Student: How does a binder grip a helical surface where greasy side chains lie among charged ones, many of them acidic? The target is a helix-turn-helix transcriptional regulator from Lactobacillales, and the binder is a 90-residue minibinder.

Target sequence: MTDNTLISRIINLRESKDWSQAELGRRLGVEKSVMNKIENGTRKVSTDELAKLSKIFNVSSDYLLNGDDGYKREWDNSFEEVNDKLRVVAAHIDDDATEEDLEDILRYIEYRKNNPLKKKK

Starting binder: SSLIEMIGYEVRENFNPSLETAKVVMLMLLIYGVLVRRSGDANSPRMKRIARIVKRQVKRVLKGAGAGDYTDEQYDAIIDRIQDKIAAFQ

Predicted structure:
Amino acid sequence: MTDNTLISRIINLRESKDWSQAELGRRLGVEKSVMNKIENGTRKVSTDELAKLSKIFNVSSDYLLNGDDGYKREWDNSFEEVNDKLRVVAAHIDDDATEEDLEDILRYIEYRKNNPLKKKK
Amino acid sequence: SSLIEMIGYEVRENFNPSLETAKVVMLMLLIYGVLVRRSGDANSPRMKRIARIVKRQVKRVLKGAGAGDYTDEQYDAIIDRIQDKIAAFQ
């Protein structure tokens, strides 16, 4: 589960600042022992900690997670695509929609993941 | 939006799915996000039933895709936490 490339980027950024694990821990709000566990892969970086690291190192969270911009482009395209589909679907879910209606919509989404709707508006 | 970014991060971090599976799961969770915001009360009996329906479908998609290697109870707990974050997101 631990992303070795995320950990490597955190270590490289810390070392580029000439900071000890204790110094980064202090800035992140964790003890040195917790920072050591993060860097050796035995403790996950939380969403909140990722956001703090982004601010501490003045890099995007996306860079920390993905490095180069290729994977980011795929994820960015996915967000836009999902938002487009959400707008279409939300227009068909009114305040009176039944639980059965919702179930049908969700099942349809599952079966249409590779076959986008031909009418987009 | 920052909500879709939060959902994307949670889905990726917890389940490491293919991008196609991630899109489906994100859309289902965003639908929950729209409905809970329209209601204004995530704790109403209707919104609790909606949350359960969305969770069941998300879990079905994740398990069918082999995304994550969790017990049924673990899938439930993770999805519950994500839905809680969605409901609290401002």
């Amino acid at each position: 589960m631990t992303d070795n490339t995320l950990i490597s980027r955190i270590i490289n950024l810390r070392e580029s600042k000439d900071w000890s694990q204790a110094e980064l821990g202090r800035r992140l709000g964790v003890e040195k022992s917790v920072m050591n566990k993060i860097e050796n892969g035995t403790r996950k970086v939380s969403t909140d900690e990722l956001a703090k690291l982004s601010k501490i190192f003045n890099v995007s969270s996306d860079y920390l997670l993905n490095g180069d911009d290729g994977y980011k482009r795929e994820w960015d395209n996915s967000f836009e695509e999902v938002n487009d589909k959400l707008r279409v679907v939300a227009a068909h879910i009114d305040d009176d929609a039944t639980e059965e209606d919702l179930e049908d919509i969700l099942r349809y989404i599952e079966y249409r993941k590779n076959n986008p709707l031909k009418k987009k508006k | 939006s920052s909500l879709i970014e939060m959902i994307g991060y949670e889905v990726r971090e917890n389940f490491n799915p293919s991008l196609e599976t991630a899109k489906v799961v994100m859309l289902m969770l965003l639908i929950y996000g729209v409905l809970v915001r329209r209601s204004g009360d995530a704790n109403s009996p209707r919104m609790k039933r909606i949350a359960r329906i969305v969770k069941r479908q998300v879990k079905r998609v994740l398990k069918g895709a082999g995304a994550g290697d969790y017990t049924d109870e673990q899938y439930d707990a993770i999805i519950d936490r994500i839905q809680d974050k969605i409901a609290a997101f401002q």

Tutor: It has to cover nonpolar surface while leaving charges with water or a partner. All structures and binding effects here are computed estimates, which only experiments could confirm. Each round compares a mutation with the baseline, the best design so far.

Student: What does R38F do in the binder's second helix?

Tutor: It underperforms in silico. The binder's Arg38 hydrogen-bonds to the backbone of target Ala90 and Ile93, whereas phenylalanine rests against target Asp94. A phenyl ring cannot donate those hydrogen bonds, which probably explains the loss.

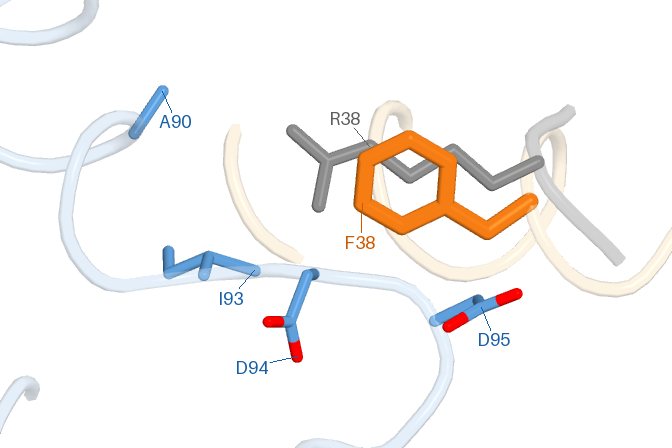
R38F near target Ala90, Ile93 and Asp94, with the old side chain gray, the new one orange and target residues blue. Here and below, any dashes link polar atoms that lie close in one sampled model; the text follows the consensus of the predictions, so the two can differ.

Student: And L19N, in the same helix?

Tutor: That underperforms by a wide margin. Binder Leu19 lies against target Glu74 and Trp75. Asparagine hydrogen-bonds to Glu74 but loses Trp75, suggesting that a new polar bond is poor compensation for uncovering the tryptophan ring.

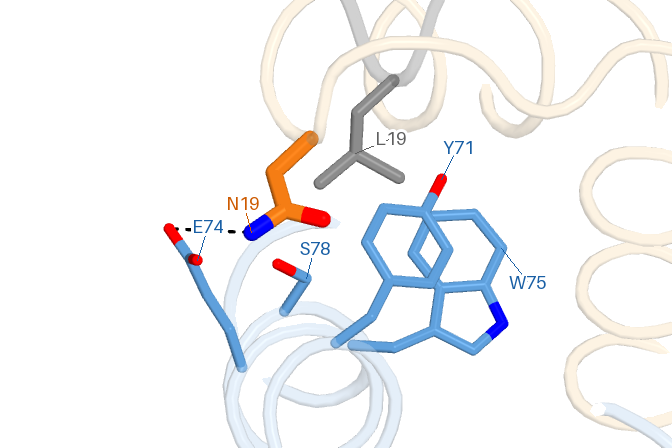
L19N beside target Glu74 and Trp75.

Student: How does M26F fare, also in helix 2?

Tutor: It underperforms heavily. The binder's Met26 fits against target Trp75 and Phe79, while the variant cannot be placed reliably, so its contacts are unknown. Perhaps flexible methionine follows a contour between these rings that rigid phenylalanine cannot.

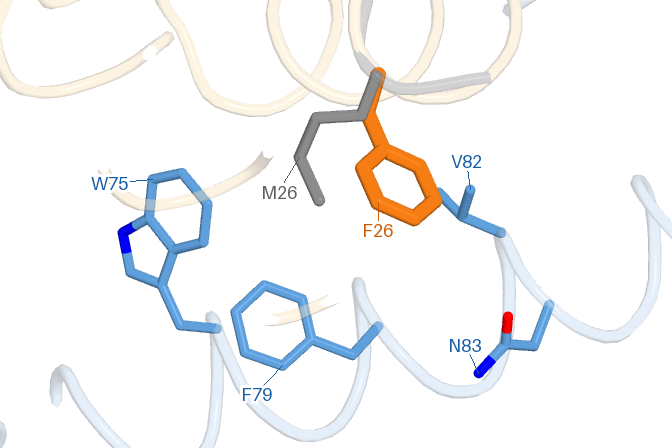
M26F, with the variant laid onto the earlier design's pose, near target Trp75 and Phe79.

Student: What about I31L, further along that helix?

Tutor: It underperforms the baseline. Binder Ile31 touches target Val89, and leucine also reaches Ala90 and Ile93, while the backbone of binder Pro17 gains a hydrogen bond to target Tyr71. However, binder Lys23, Leu27 and Leu35 lose contact with target Ser78, Val82 and Leu102, respectively. Moving the side-chain branch may disturb how the whole helix sits.

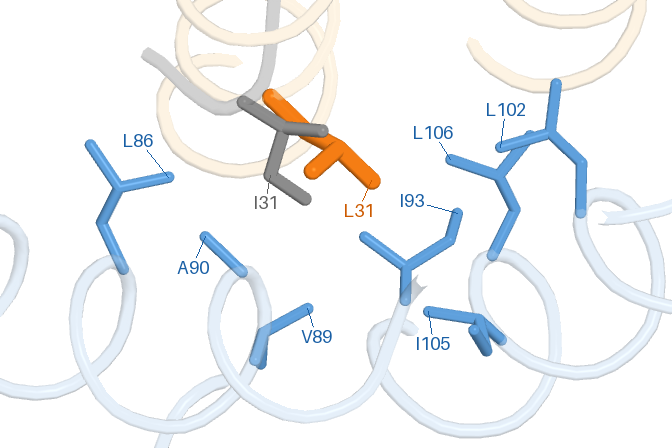
I31L among target Val89, Ala90 and Ile93.

Student: What happens with L27Y, a turn earlier?

Tutor: The variant falls far below the baseline in silico. Binder Leu27 nestles among target Val82, Lys85, Leu86 and Ile109. With tyrosine there is no trustworthy model of the complex, though a plausible inference is that its long, hydroxyl-tipped ring does not fit that space.

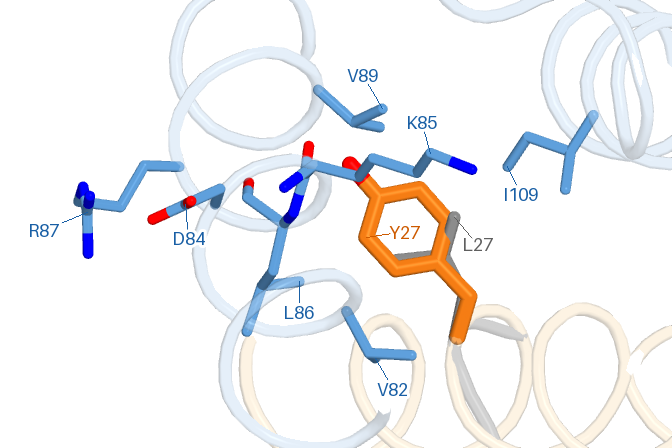
L27Y, with the variant superimposed on the earlier design's pose, near target Val82, Lys85, Leu86 and Ile109.

Student: And K23L, another turn back?

Tutor: This also underperforms greatly. The binder's Lys23 runs along target Ser78, Glu81 and Val82 and forms a salt bridge with Glu81. The leucine variant's placement is uncertain. Lysine offers both a hydrocarbon stem and a charged tip, so it probably suits this mixed patch better than hydrocarbon alone.

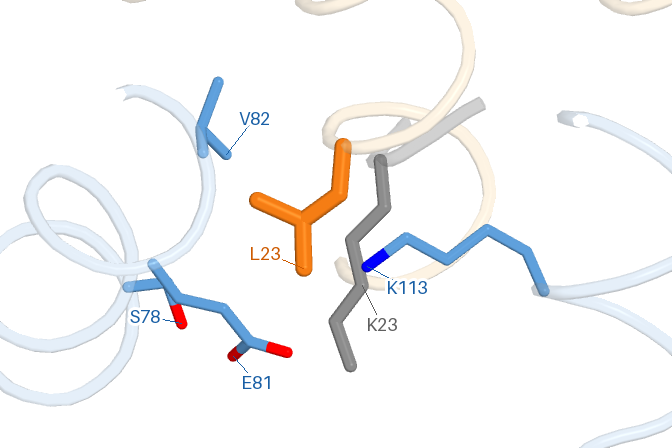
K23L with target Ser78, Glu81 and Val82.

Student: What does R12N do in helix 1?

Tutor: It performs about the same, so the starting design remains the baseline. Binder Arg12 contacts target Tyr71 and Trp75, and the shorter asparagine keeps only Trp75. Reaching Tyr71 seems to matter little.

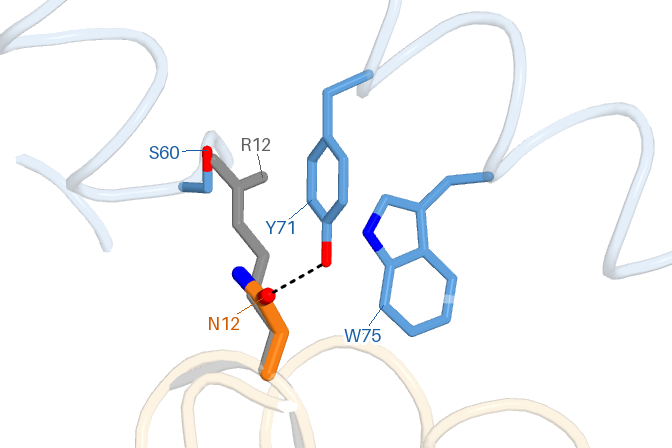
R12N, with the old binder laid onto the new pose, near target Tyr71 and Trp75.

Student: How about V24A in helix 2?

Tutor: It outperforms in silico and becomes the baseline. Binder residue 24 touches target Lys113 as either valine or alanine, but the pose shifts and binder Met28 gains contact with target Glu110. The smaller side chain may let the helix settle more comfortably. Alanine also favors helices more than valine does, which could contribute.

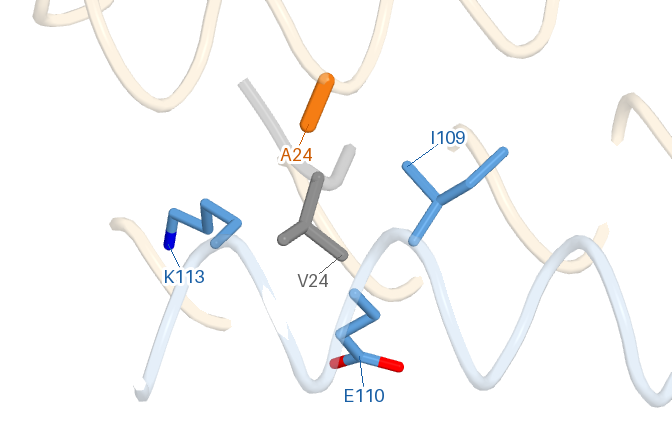
V24A near target Ile109, Glu110 and Lys113.

Student: With Ala24 carried forward, what does Q57E do in helix 3?

Tutor: The result is essentially level, and glutamine stays. Binder Gln57 lies against target Leu106 and Arg107 and hydrogen-bonds to Glu110. Glutamate keeps only the Leu106 contact and brings a negative charge close to Glu110. That looks unfavorable, so the contacts do not explain the tie.

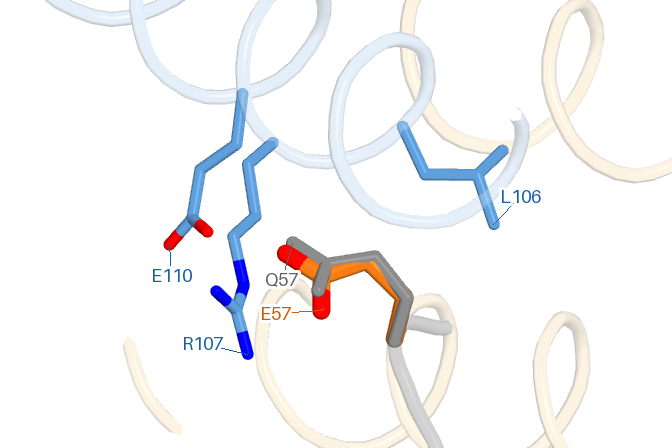
Q57E beside target Leu106, Arg107 and Glu110.

Student: What comes of L30G in helix 2?

Tutor: It outperforms the baseline in silico and is kept alongside V24A. Binder Leu30 presses on target Leu86, which glycine hardly reaches. Meanwhile, binder Ile4 gains target Asn83 and Leu86, and binder Tyr9 gains target Phe79, although binder Leu35 and Ile53 lose target Leu102 and Glu103, respectively. Glycine usually destabilizes a helix, but removing the leucine may give helix 1 room to approach the target.

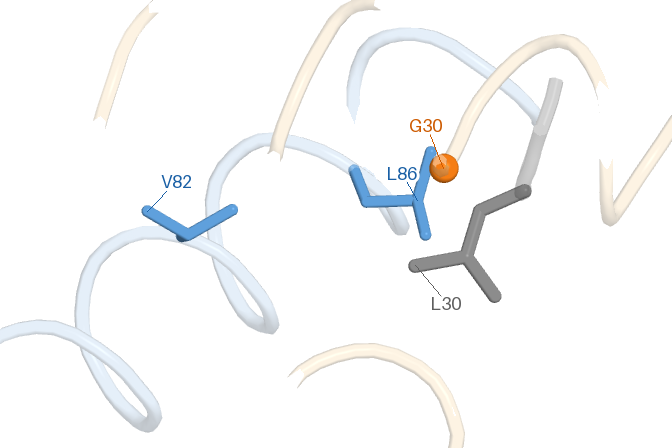
L30G next to target Val82 and Leu86.

Student: And I31D, right beside it?

Tutor: That underperforms the new baseline severely. Binder Ile31 now sits against target Leu86 and Val89, while aspartate merely grazes them and nearby Ile105, Leu106 and Ile109. Binder Arg12 and Leu35 regain target Tyr71 and Leu102, without rescuing the design. Burying a charge in such greasy surroundings is probably costly, and the earlier leucine result suggests that shape matters here too.

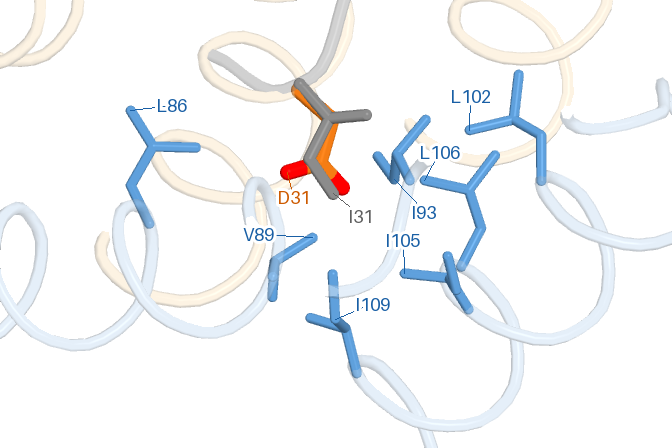
I31D among target Leu86, Val89, Ile105, Leu106 and Ile109.

Student: What is the effect of Y9F in helix 1?

Tutor: There is no appreciable change, and the baseline stands. Either ring at binder position 9 leans on target Phe79, so the tyrosine hydroxyl appears dispensable.

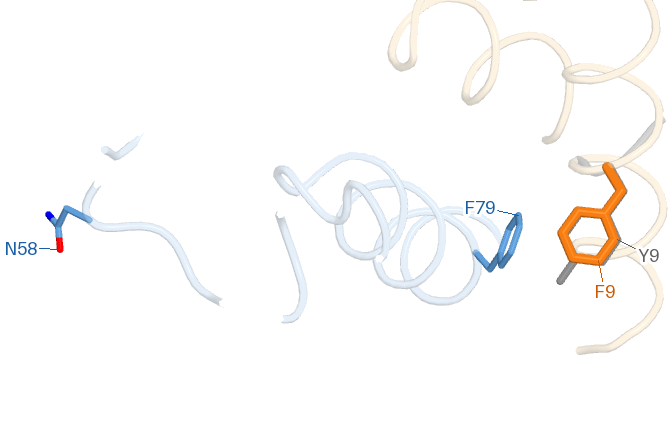
Y9F with target Asn58 and Phe79.

Student: And E13N, a turn further on?

Tutor: It roughly matches the baseline and is not adopted. Neither glutamate nor asparagine at binder position 13 makes a lasting contact with the target, which probably explains why removing the charge does so little.

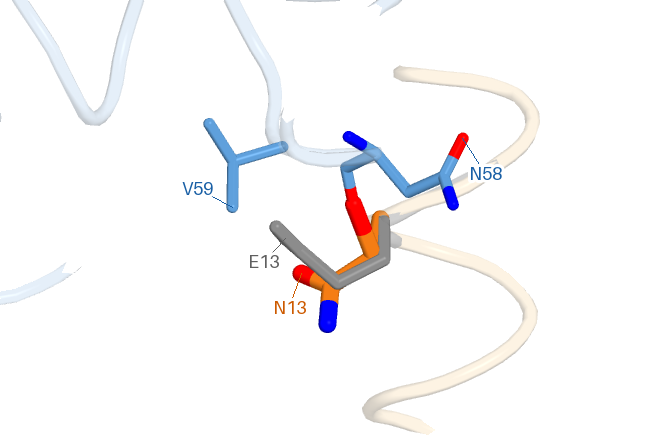
E13N, with the old binder superimposed on the new pose, near target Asn58 and Val59.

Student: How does V54I do in helix 3?

Tutor: It comes out about even, so valine stays. Binder Val54 only brushes target Leu102 and Leu106. Isoleucine meets them fully, and binder Arg12 picks up target Tyr71. Extra contact evidently need not improve predicted binding.

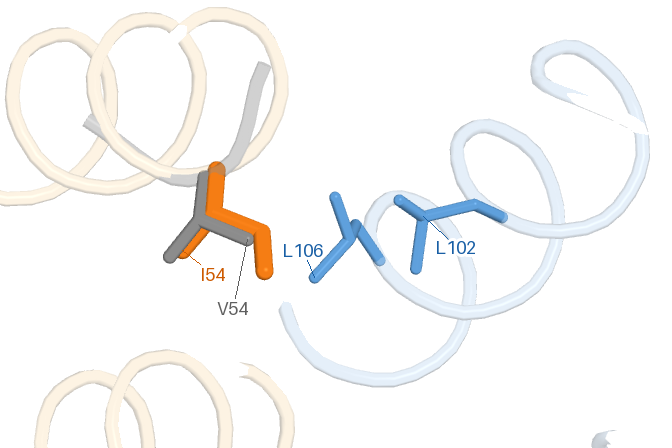
V54I facing target Leu102 and Leu106.

Student: What about its neighbor, with I53V?

Tutor: This round is a draw, leaving the baseline as it is. Binder Ile53 contacts target Glu99 and Leu102. Valine keeps both and adds Glu103, while binder Leu35 regains target Leu102. Either branched side chain seems adequate here.

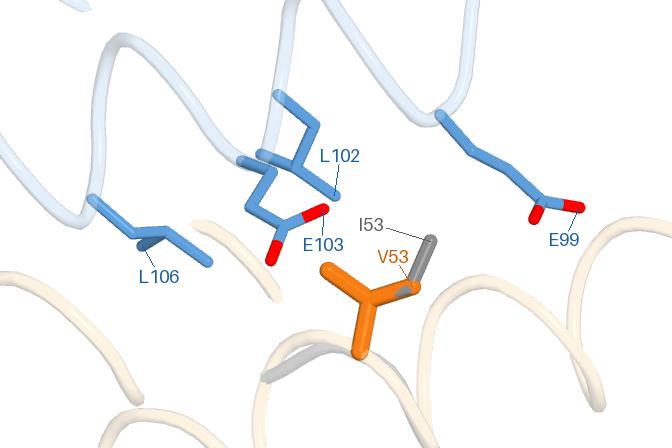
I53V, with the old binder laid onto the new pose, near target Glu99, Leu102 and Glu103.

Student: What does G8I do in helix 1?

Tutor: It underperforms in silico. Binder Gly8 scarcely meets target Trp75 and Phe79, and isoleucine rests on both. Yet binder Tyr9 and Met26 lose target Phe79, and binder Leu27 loses target Val82. The added bulk appears to act as a wedge, making its own contacts at the expense of others.

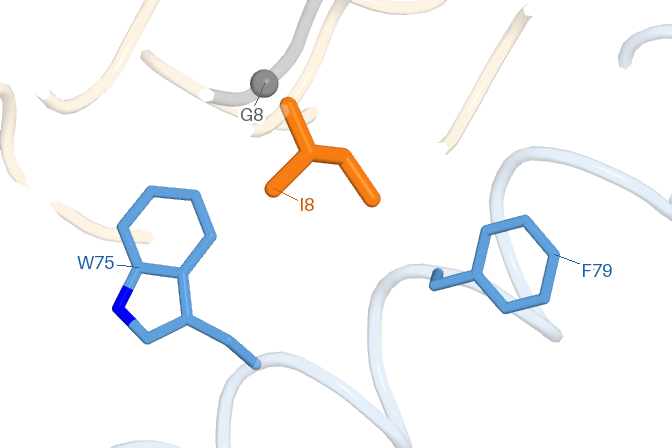
G8I beside target Trp75 and Phe79.

Student: And R56H in helix 3?

Tutor: It is on a par with the baseline, and arginine stays. Binder Arg56 forms a salt bridge with target Glu103, whereas histidine has no consistent partner on the target. The bridge seems to add little, perhaps because water serves those charges nearly as well.

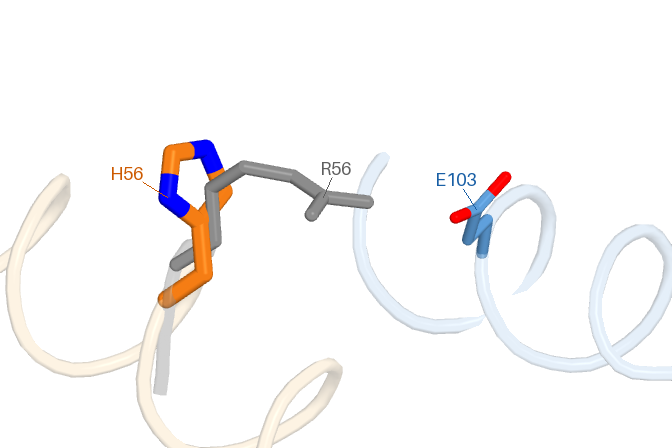
R56H opposite target Glu103.

Student: What happens with E5I in helix 1?

Tutor: The prediction hardly moves, and the mutation is not kept. Both glutamate and isoleucine at binder position 5 lie against target Phe79, and binder Leu35 regains target Leu102 in the variant. Glutamate's hydrocarbon stem may already supply the contact that is useful here.

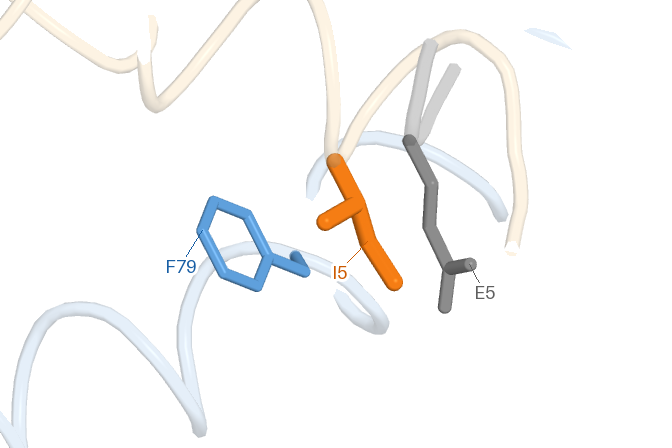
E5I next to target Phe79.

Student: Which design comes out best overall?

Tutor: The one carrying V24A+L30G, which far outperforms the start in silico and has a confidently predicted interface.

Its sequence is: SSLIEMIGYEVRENFNPSLETAKAVMLMLGIYGVLVRRSGDANSPRMKRIARIVKRQVKRVLKGAGAGDYTDEQYDAIIDRIQDKIAAFQ

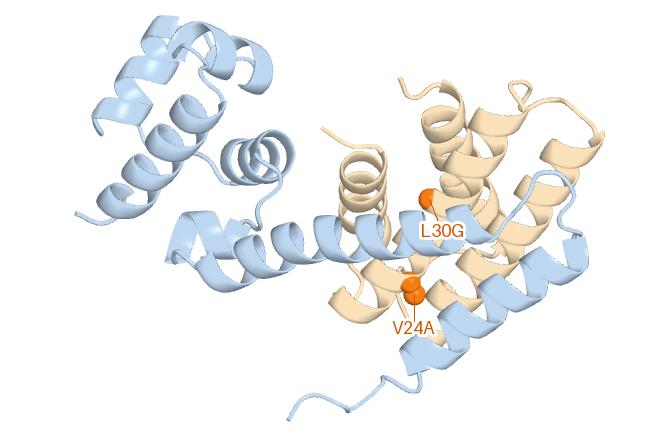
The whole final complex, with the target pale blue, the binder pale orange and the V24A and L30G sites as orange spheres.

Student: So what does this target want from a binder?

Tutor: The predictions favor a closely fitted, largely nonpolar face on binder helix 2. That means Leu19 on target Trp75, flexible Met26 against target Trp75 and Phe79, Leu27 among target Val82, Leu86 and Ile109, and Ile31 on target Leu86 and Val89. They also favor long, positively charged side chains at binder positions 23 and 38, with lysine pairing with target Glu81 and arginine donating hydrogen bonds to the target backbone.

Small residues are preferred at binder positions 8, 24 and 30, apparently because they let other side chains settle against the target. Binder positions 5, 9, 12, 13, 53, 54, 56 and 57 each tolerate the one substitution tried.

The models disfavor the aromatic replacements at binder positions 26, 27 and 38, polar or charged replacements at 19 and 31, and leucine at 23 or 31. Above all, they favor the fit of the whole interface over added contacts at any single residue.